# Antibody recognition of a charged helix-and-loop surface on a Tenacibaculum protein

A surface rich in charged side chains and exposed backbone is already well served by water. A binder has to replace the hydrogen bonds it displaces, place its own charges with care and make use of the little hydrophobic surface on offer. This was the problem posed to an antibody Fv by a site on the HTH crp-type domain-containing protein from an unclassified Tenacibaculum. All structures and outcomes here were computed, so statements about binding describe predicted interface quality, untested by experiment.

Target sequence: MDKRLFEYLKLYTQKKNTNVIKLSHNELSKEIGTTREVISKILKQFELSGIVKLQFKQIELCKTDAYLE

Starting Fv: VH: EVQLLESGGGVVQPGGSLRLSCAASGFTVGSSIMNWVRQAPGRGLEWVSAIMPGSDRAYYADSVKGRFTISRDNSKNTLYLQMNSLRAEDTAVYYCAKDVELGPGGESFDHMGYWGQGTLVTVSS VL: DIVMTQSPLSLPVTPGEPASISCRSSQSLRISIGINSLDWYLQKPGQSPQLLIYLASYRVSGVPDRFSGSGSGTDFTLKISRVEAEDVGVYYCMQDLRAPVTFGQGTRLEIK

The predicted pose of the binder on its target:
């Protein structure tokens, strides 16, 4: 799940030419094929790892080189 | 079926404390953005605080930072607002509000779509 | 903070006539083309606020089509094509692009 979410966020930021995502957690869960609760947990883990910055109703992608394998 | 019921309002002296509760039904309080919004008598709406789903991440209006704390208890499906160091300007009806997800073209964004009936807090000497 | 300014603050209207409410933000509310972080709320007398229009121009399910929202960037308008008695209340614009979330001062719509 977390690799799939990371790849989606990276692709989204590339397509939009931005590192800020304003999509809801529920919208992300639909795109990844999981629950909102799982998305929220993974995003918290990404924040603790410095992969994202969680801000008011937005996600900033900070590292593009996670999951390089 | 979403319902929100605020309680815990009352009369308190300046410098006092009060804890507001918002009992939720029809959804899990931890799964949505939850907000507190207040309205002083005869005045407009002022957003107070919000708490994000799946975490303890919270945001506050400058007027209440350091004095108010938003929290939730998922086992009781209840949202809280702990109000400390109360001032006369905190006198208001306090609403809790649940965000809903709405948007065009397969994208969804968060909006305060469900509101409780409010609970009155009066801060007077 | 993003300041939201409404005009007029008081709007007496004859039933059956149109009404228009302006909302201006101190910063752009645009997220993407056609998407602005601007919502409209109605608070009827003695009631809690209710969401009326989201993302500047989309009606919540059940809101009559006489209500329409428009605008982009910093300038937004709510229109009621033909005011009815049930439309009485205070209308607020609101932004949630950035914390703190901020509302306009409110526009009180009254039947004259």
């Amino acid at each position: 799940m977390d690799k799939r979410l990371f790849e989606y966020l990276k692709l989204y930021t590339q397509k939009k030419n931005t590192n800020v995502i304003k999509l809801s957690h529920n919208e992300l869960s639909k795109e990844i094929g999981t629950t909102r609760e799982v998305i929220s947990k993974i995003l918290k883990q990404f924040e603790l790892s410095g992969i994202v910055k969680l801000q008011f109703k937005q996600i900033e992608l900070c590292k593009t080189d996670a999951y390089l394998e | 079926e979403v319902q929100l019921l605020e309680s815990g309002g009352g009369v308190v002296q300046p410098g006092g404390s009060l804890r507001l509760s918002c009992a939720a039904s029809g959804f899990t309080v931890g799964s949505s953005i939850m907000n507190w919004v207040r309205q002083a008598p005869g005045r407009g709406l002022e957003w107070v605080s919000a708490i994000m789903p799946g975490s303890d991440r919270a945001y506050y209006a400058d007027s209440v930072k350091g004095r108010f704390t938003i929290s939730r208890d998922n086992s009781k499906n209840t949202l809280y607002l702990q109000m400390n160091s109360l001032r006369a300007e905190d006198t208001a009806v306090y609403y809790c509000a649940k965000d809903v997800e709405l948007g065009p073209g397969g994208e969804s964004f968060d909006h305060m779509g469900y509101w409780g009936q409010g609970t009155l807090v009066t801060v007077s000497s | 903070d993003i300041v939201m300014t409404q005009s007029p603050l008081s709007l007496p209207v004859t039933p059956g006539e149109p009404a228009s409410i302006s909302c201006r933000s101190s910063q752009s509310l645009r997220i993407s083309i056609g998407i602005n972080s601007l919502d409209w709320y109605l608070q009827k007398p003695g009631q809690s606020p209710q969401l009326l229009i989201y993302l500047a121009s989309y009606r919540v399910s059940g809101v009559p089509d006489r209500f329409s929202g428009s605008g982009s960037g910093t300038d937004f308008t709510l229109k009621i094509s033909r005011v009815e008695a049930e439309d009485v209340g205070v209308y607020y614009c609101m932004q949630d692009l950035r914390a703190p979330v901020t509302f306009g001062q409110g526009t009180r719509l009254e039947i004259k």

Antibody residues carry the prefix HC (heavy chain) or LC (light chain), and numbering is sequential along each chain. In the starting model, target F56 lay against HC M52, HC Y59, LC A99 and LC V101, while target K57 formed salt bridges with HC D99 and LC D96. CDR-H3 also ran along target K22 to E27. Each variant was made from the parent, meaning the best design at that point, and compared with it.

## CDR-H3 beside target S24 and K57

The mutation HC D110Q, in CDR-H3, improved predicted binding. The aspartate had rested against target K57, whereas the glutamine lay against target S24 and made a backbone hydrogen bond with K57. Nearby, HC S108 lost its main-chain hydrogen bond to S24, and HC E101 came close to the like charge of target E27. With other acidic residues already paired to K57, a neutral amide may have been easier to accommodate here. This variant became the parent.

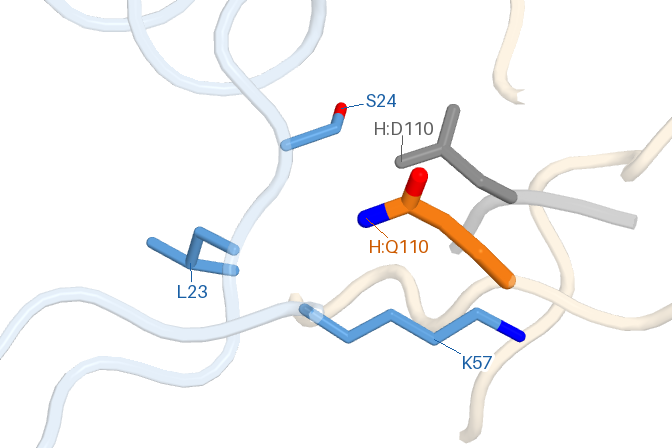
HC D110Q beside target L23, S24 and K57, with the old side chain in gray, the new one in orange and target residues in blue. These views use one predicted model apiece and draw its polar contacts as dashes; some don't hold up in repeat predictions, and the text doesn't count them.

HC E101T, in the same loop, underperformed in silico and was set aside. The glutamate had hydrogen-bonded to target S24, and the threonine instead touched and hydrogen-bonded to target E27. HC E107 gained contact with target K16, but HC Q110 lost its backbone bond to K57. Relieving the like-charge encounter apparently did not repay the bonds given up.

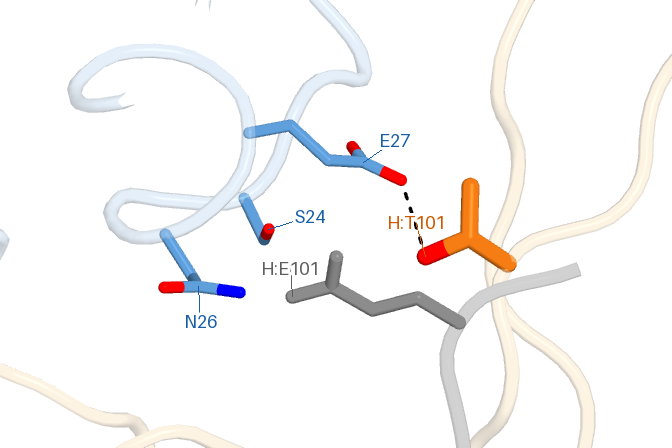
HC E101T with target S24, N26 and E27.

## CDR-L3 and CDR-H2 around target F56

With LC D96Q, in CDR-L3, the modelled interface deteriorated sharply, and the parent was kept. The aspartate had lain against target K57 in a salt bridge. An amide can accept a hydrogen bond from lysine but cannot balance its charge, which probably contributed. The variant could not be placed reliably on the target, so its own contacts were unknown.

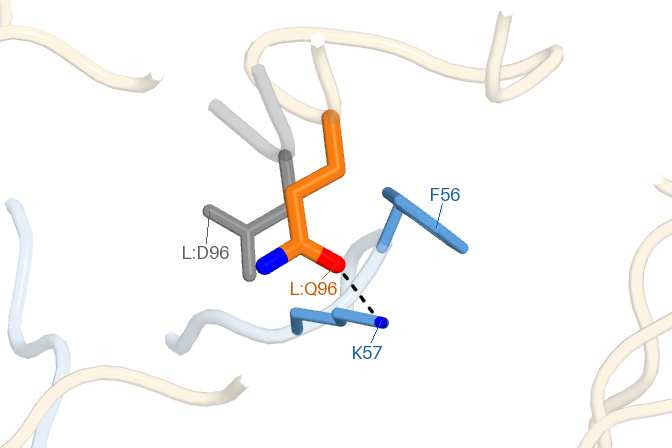
LC D96Q with target F56 and K57.

LC A99Y, further along CDR-L3, was predicted to diminish binding greatly and was dropped. The alanine methyl group had sat against target F56, and the tyrosine variant yielded no trustworthy binding geometry. A plausible reading is that the space beside the phenylalanine could not hold another large ring.

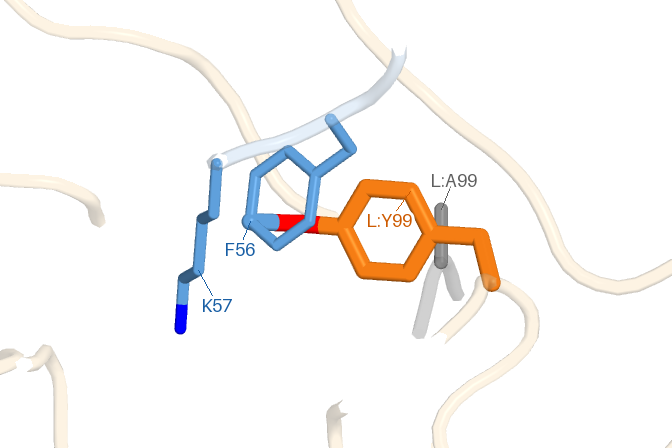
LC A99Y with target F56 and K57.

The neighbouring mutation LC R98P reduced predicted binding and was not retained. Both arginine and proline only grazed target F56. The differences lay elsewhere: HC R57 gained a hydrogen bond to the backbone of target L54, while HC Q110 lost its bond to K57. Proline restricts the main chain and may have acted through loop shape, although the local contacts did not explain the result.

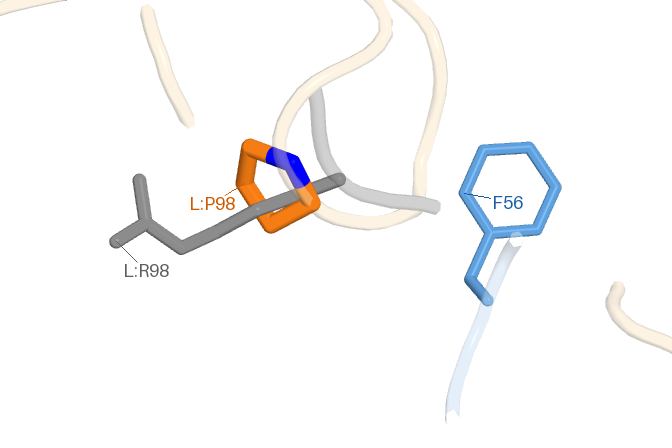
LC R98P with target F56.

In CDR-H2, HC Y59L underperformed the parent by a wide margin in silico and was discarded. Tyrosine had both covered target F56 and hydrogen-bonded to its backbone. Leucine has neither the ring nor the hydroxyl, a likely cause of the loss, though the modelled complex was too uncertain to inspect.

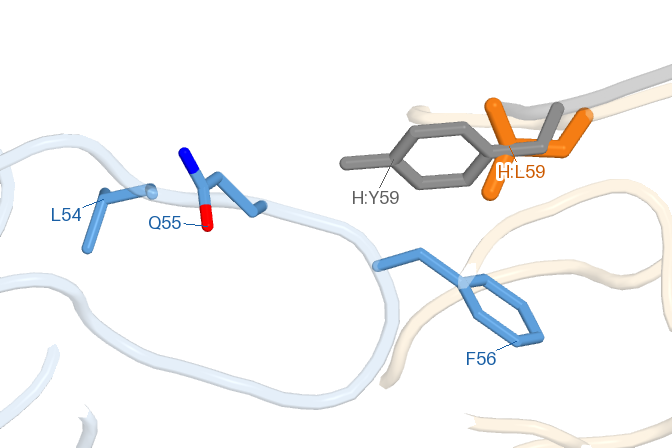
HC Y59L with target L54, Q55 and F56.

## Target lysines K22 and K16

Predicted binding was essentially unchanged by LC L97Y in CDR-L3, so the parent stayed. Its leucine had only brushed target K22 and Q58, whereas the tyrosine settled against K22 and made a backbone hydrogen bond with it. Added contact with a flexible lysine may have earned no more than it cost in lost motion and hydration.

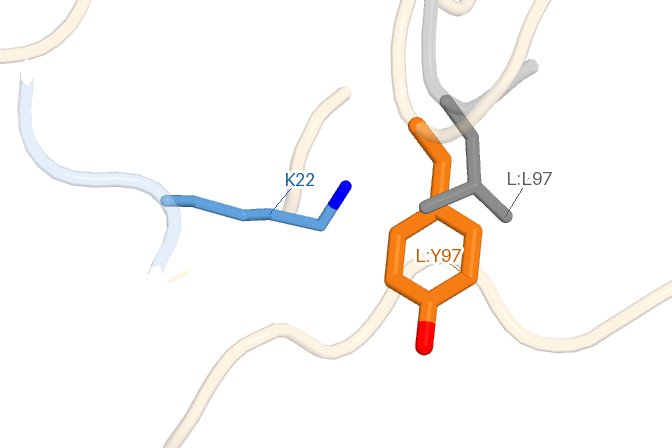
LC L97Y with target K22.

HC E107M, in CDR-H3, strongly reduced predicted binding and was not kept. In the parent, the glutamate formed a salt bridge with K16 on a target helix. No dependable arrangement emerged for the variant. Methionine offers similar reach without the charge, which suggested that the ion pair helped to position the loop.

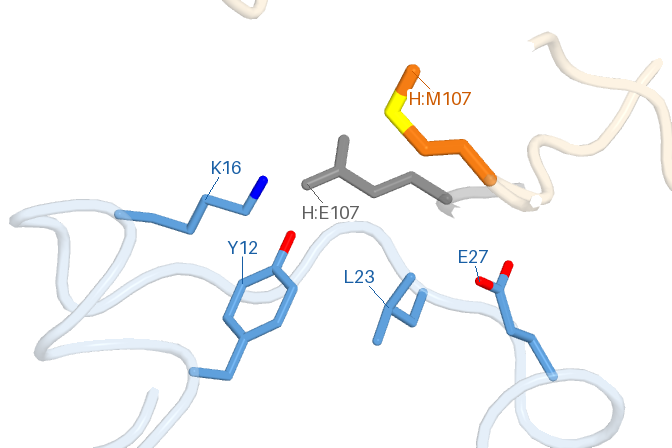
HC E107M with target Y12, K16, L23 and E27.

## CDR-H2 at the helix beginning with target H25

HC P53E, in CDR-H2, was predicted to boost binding. Proline had made only glancing contact with target R36. Glutamate lay against target H25 and hydrogen-bonded to its backbone, while HC S31 gained contact with R36 and HC R57 with target L54. The first turn of a helix exposes backbone NH groups and carries a partial positive charge, so a carboxylate was probably a good match. The mutation joined HC D110Q in the parent.

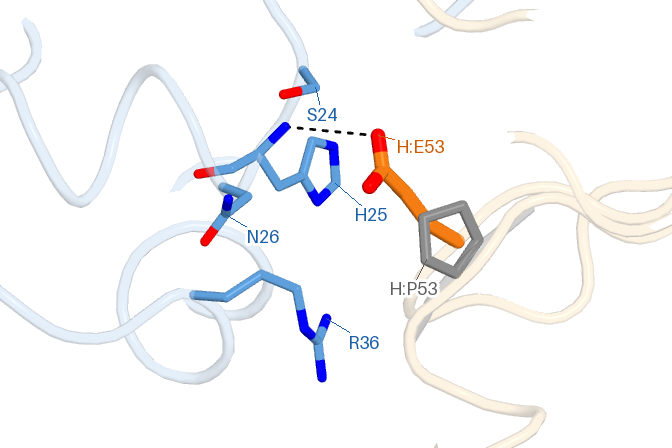
HC P53E with target S24, H25, N26 and R36.

## The target strand and loop from L54 to K57

When HC Y59L was made in this new parent, the modelled interface again deteriorated severely, and tyrosine was retained. This time the contacts could be read. Leucine still touched target F56, but the hydrogen bond to the F56 backbone was gone. Hydrophobic contact alone appeared insufficient at this position.

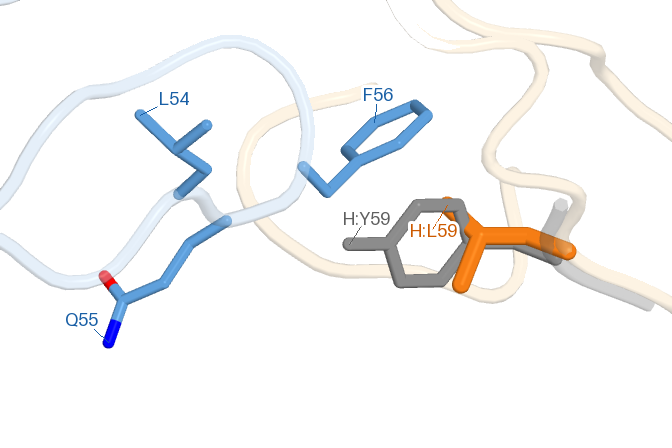
HC Y59L shown against target L54, Q55 and F56.

HC Y59R greatly diminished predicted binding and was also set aside. Arginine, like leucine, kept contact with target F56 without bonding to its backbone, even though it carries hydrogen-bond donors. Together, the replacements suggested that tyrosine mattered for its geometry, with a flat ring holding a hydroxyl where the backbone could reach it.

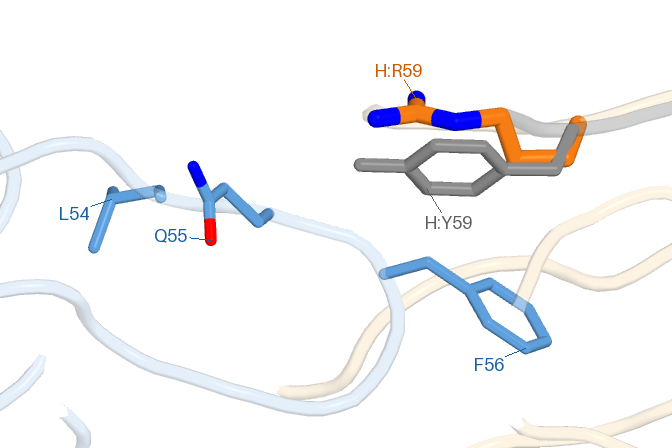
HC Y59R with target L54, Q55 and F56.

The CDR-L3 variant LC D96V underperformed in silico, leaving the parent in place. Valine lost the salt bridge to target K57 and scarcely reached either K57 or F56. New contact between HC Q110 and K57 did not compensate. Both neutral replacements thus pointed to a need for negative charge. The contacts did not explain why valine cost less than glutamine, which had been tried in a different parent.

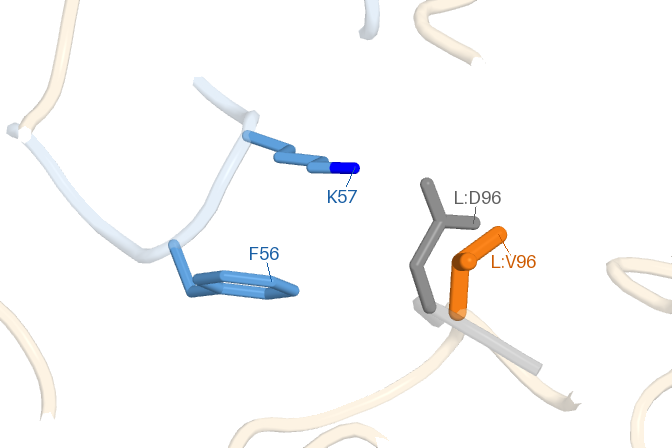
LC D96V with target F56 and K57.

HC R57Q, in CDR-H2, left predicted binding about the same and was not carried forward. Arginine had lain against target L54 and hydrogen-bonded to the backbone of both L54 and Q55. Glutamine preserved the L54 interactions and gave up the bond to Q55. In this parent, neither that bond nor the positive charge seemed essential.

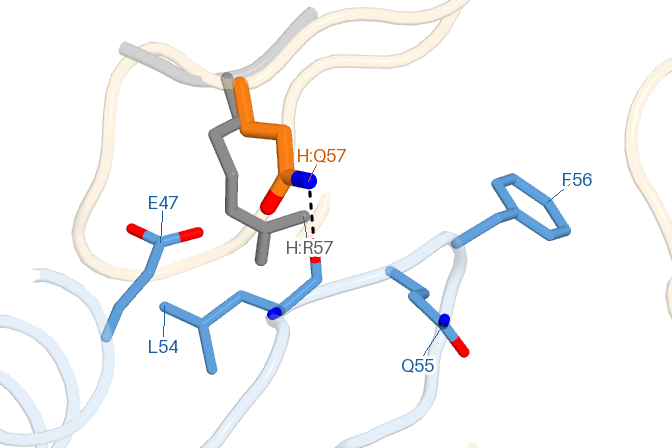
HC R57Q with target E47, L54, Q55 and F56.

## The helical surface at target H25, R36 and E37

Reversing a charge in CDR-H2 with HC E53R caused a large fall in predicted binding, and the variant was dropped. Arginine lay against target S24, having lost the glutamate's contact and backbone hydrogen bond with H25. HC Q110 gained contact with target K57. A cation would be expected to fit poorly at the positive end of a helix, especially with target R36 nearby.

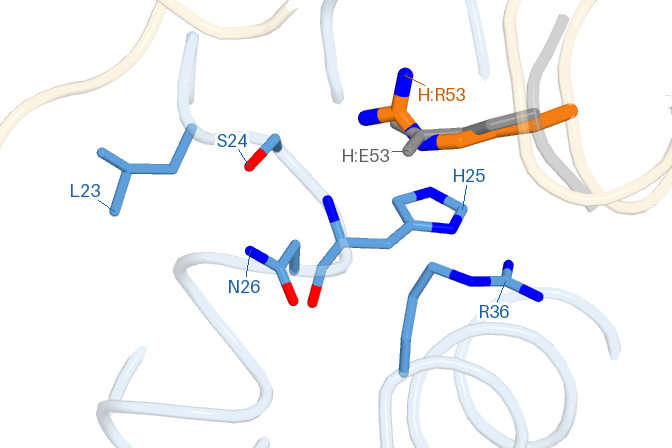
HC E53R with target S24, H25, N26 and R36.

With HC E53L the modelled interface deteriorated, though less severely, and glutamate stayed. Leucine maintained contact with target H25 but made no hydrogen bond to its backbone. The order at this position, acidic ahead of neutral and neutral ahead of basic, supported the inference that both charge and hydrogen bonding counted.

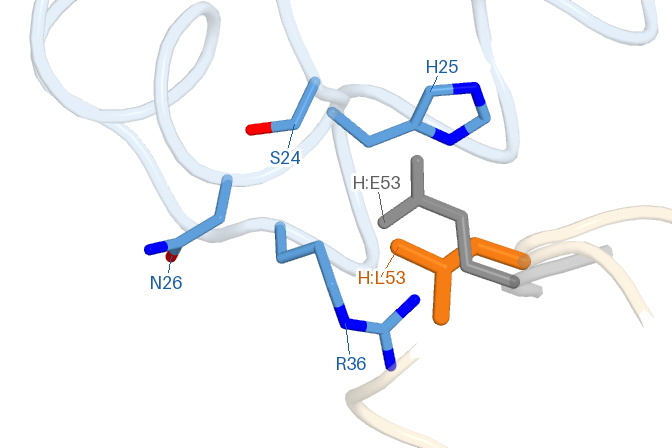
HC E53L with target S24, H25, N26 and R36.

HC S31Y, in CDR-H1, outperformed the parent in silico. Serine had touched only target R36, whereas tyrosine extended across R36 and E37 and hydrogen-bonded to E37. Its ring probably gave these long charged side chains a broad surface to rest on, while its hydroxyl suited their polar surroundings. The mutation was carried forward with HC D110Q and HC P53E.

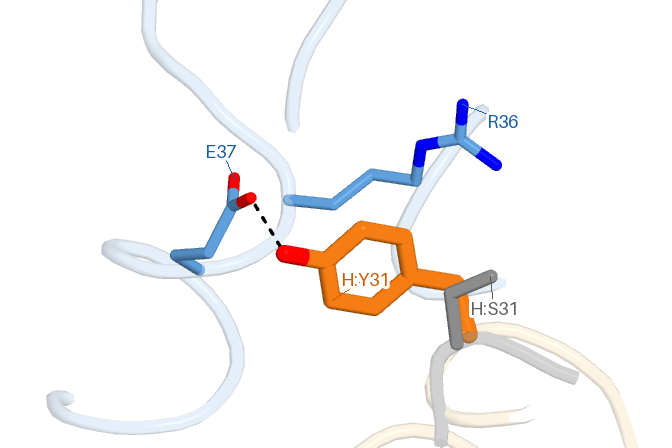
HC S31Y with target R36 and E37.

## Aliphatic side chains in CDR-L1 and CDR-L3

Shortening a CDR-L1 side chain with LC I33V had no clear effect on predicted binding, and the parent was kept. Neither residue made persistent contact with the target, so the missing carbon presumably mattered little to the interface.

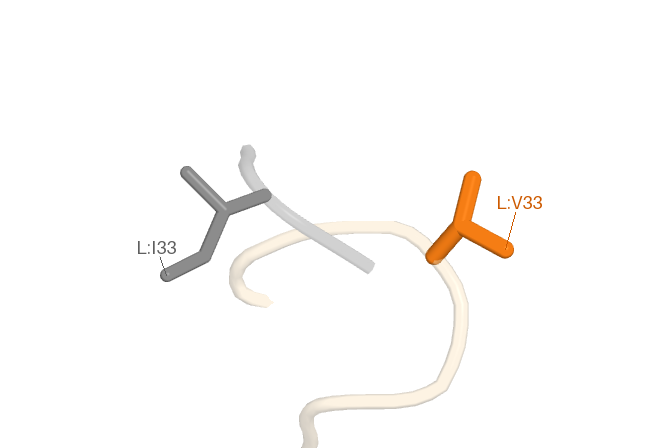
LC I33V, with the old binder overlaid on the new pose and no target residue near enough to be drawn.

LC A99V, in CDR-L3, roughly matched the parent in silico and was not adopted. Valine lay against target F56 as alanine had. Elsewhere, LC S32 gained a hydrogen bond to target T18, and HC Y31 lost its bond to target E37. Set beside the tyrosine variant, this suggested room for a modestly larger side chain, with no evident reward for filling it.

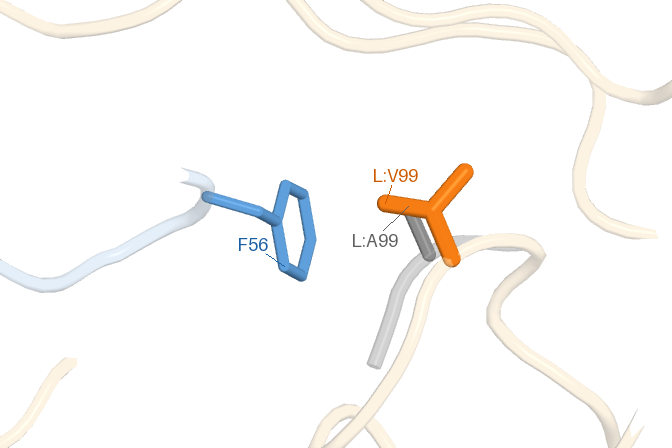
LC A99V with target F56.

## The interface as a whole

The best design carried HC S31Y, HC P53E and HC D110Q. It far outperformed the starting Fv in silico, although its interface was predicted with only moderate confidence.

Final Fv: VH: EVQLLESGGGVVQPGGSLRLSCAASGFTVGYSIMNWVRQAPGRGLEWVSAIMEGSDRAYYADSVKGRFTISRDNSKNTLYLQMNSLRAEDTAVYYCAKDVELGPGGESFQHMGYWGQGTLVTVSS VL: DIVMTQSPLSLPVTPGEPASISCRSSQSLRISIGINSLDWYLQKPGQSPQLLIYLASYRVSGVPDRFSGSGSGTDFTLKISRVEAEDVGVYYCMQDLRAPVTFGQGTRLEIK

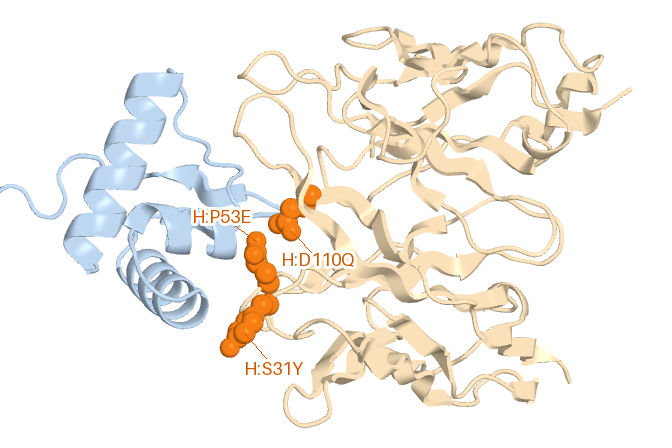
The whole final complex, with the target in pale blue, the binder in pale orange and side chains that differ from the start as orange spheres.

The predictions favored a binder built around target F56 and K57. At F56, they preferred a tyrosine at HC 59, combining ring contact with a bond to the backbone, and a small aliphatic residue at LC 99. At K57, they preferred a carboxylate at LC 96 and neutral glutamine over aspartate at HC 110. HC I33, HC M52, HC D99 and LC V101 completed this part of the model but were never varied.

Around that center, the models favored glutamate at HC 107 for target K16, at HC 101 for target S24 and at HC 53 for the backbone of target H25. Tyrosine at HC 31 suited target R36 and E37, and either arginine or glutamine at HC 57 served the backbone of target L54.

The changes to avoid, by these predictions, were neutralizing the acids paired with target K16 and K57, placing a cation at the start of the H25 helix, crowding F56 with a large ring at LC 99 and putting proline at LC 98. At HC 53 and HC 59, side chains that merely touched the target fell short of those that also hydrogen-bonded to its backbone.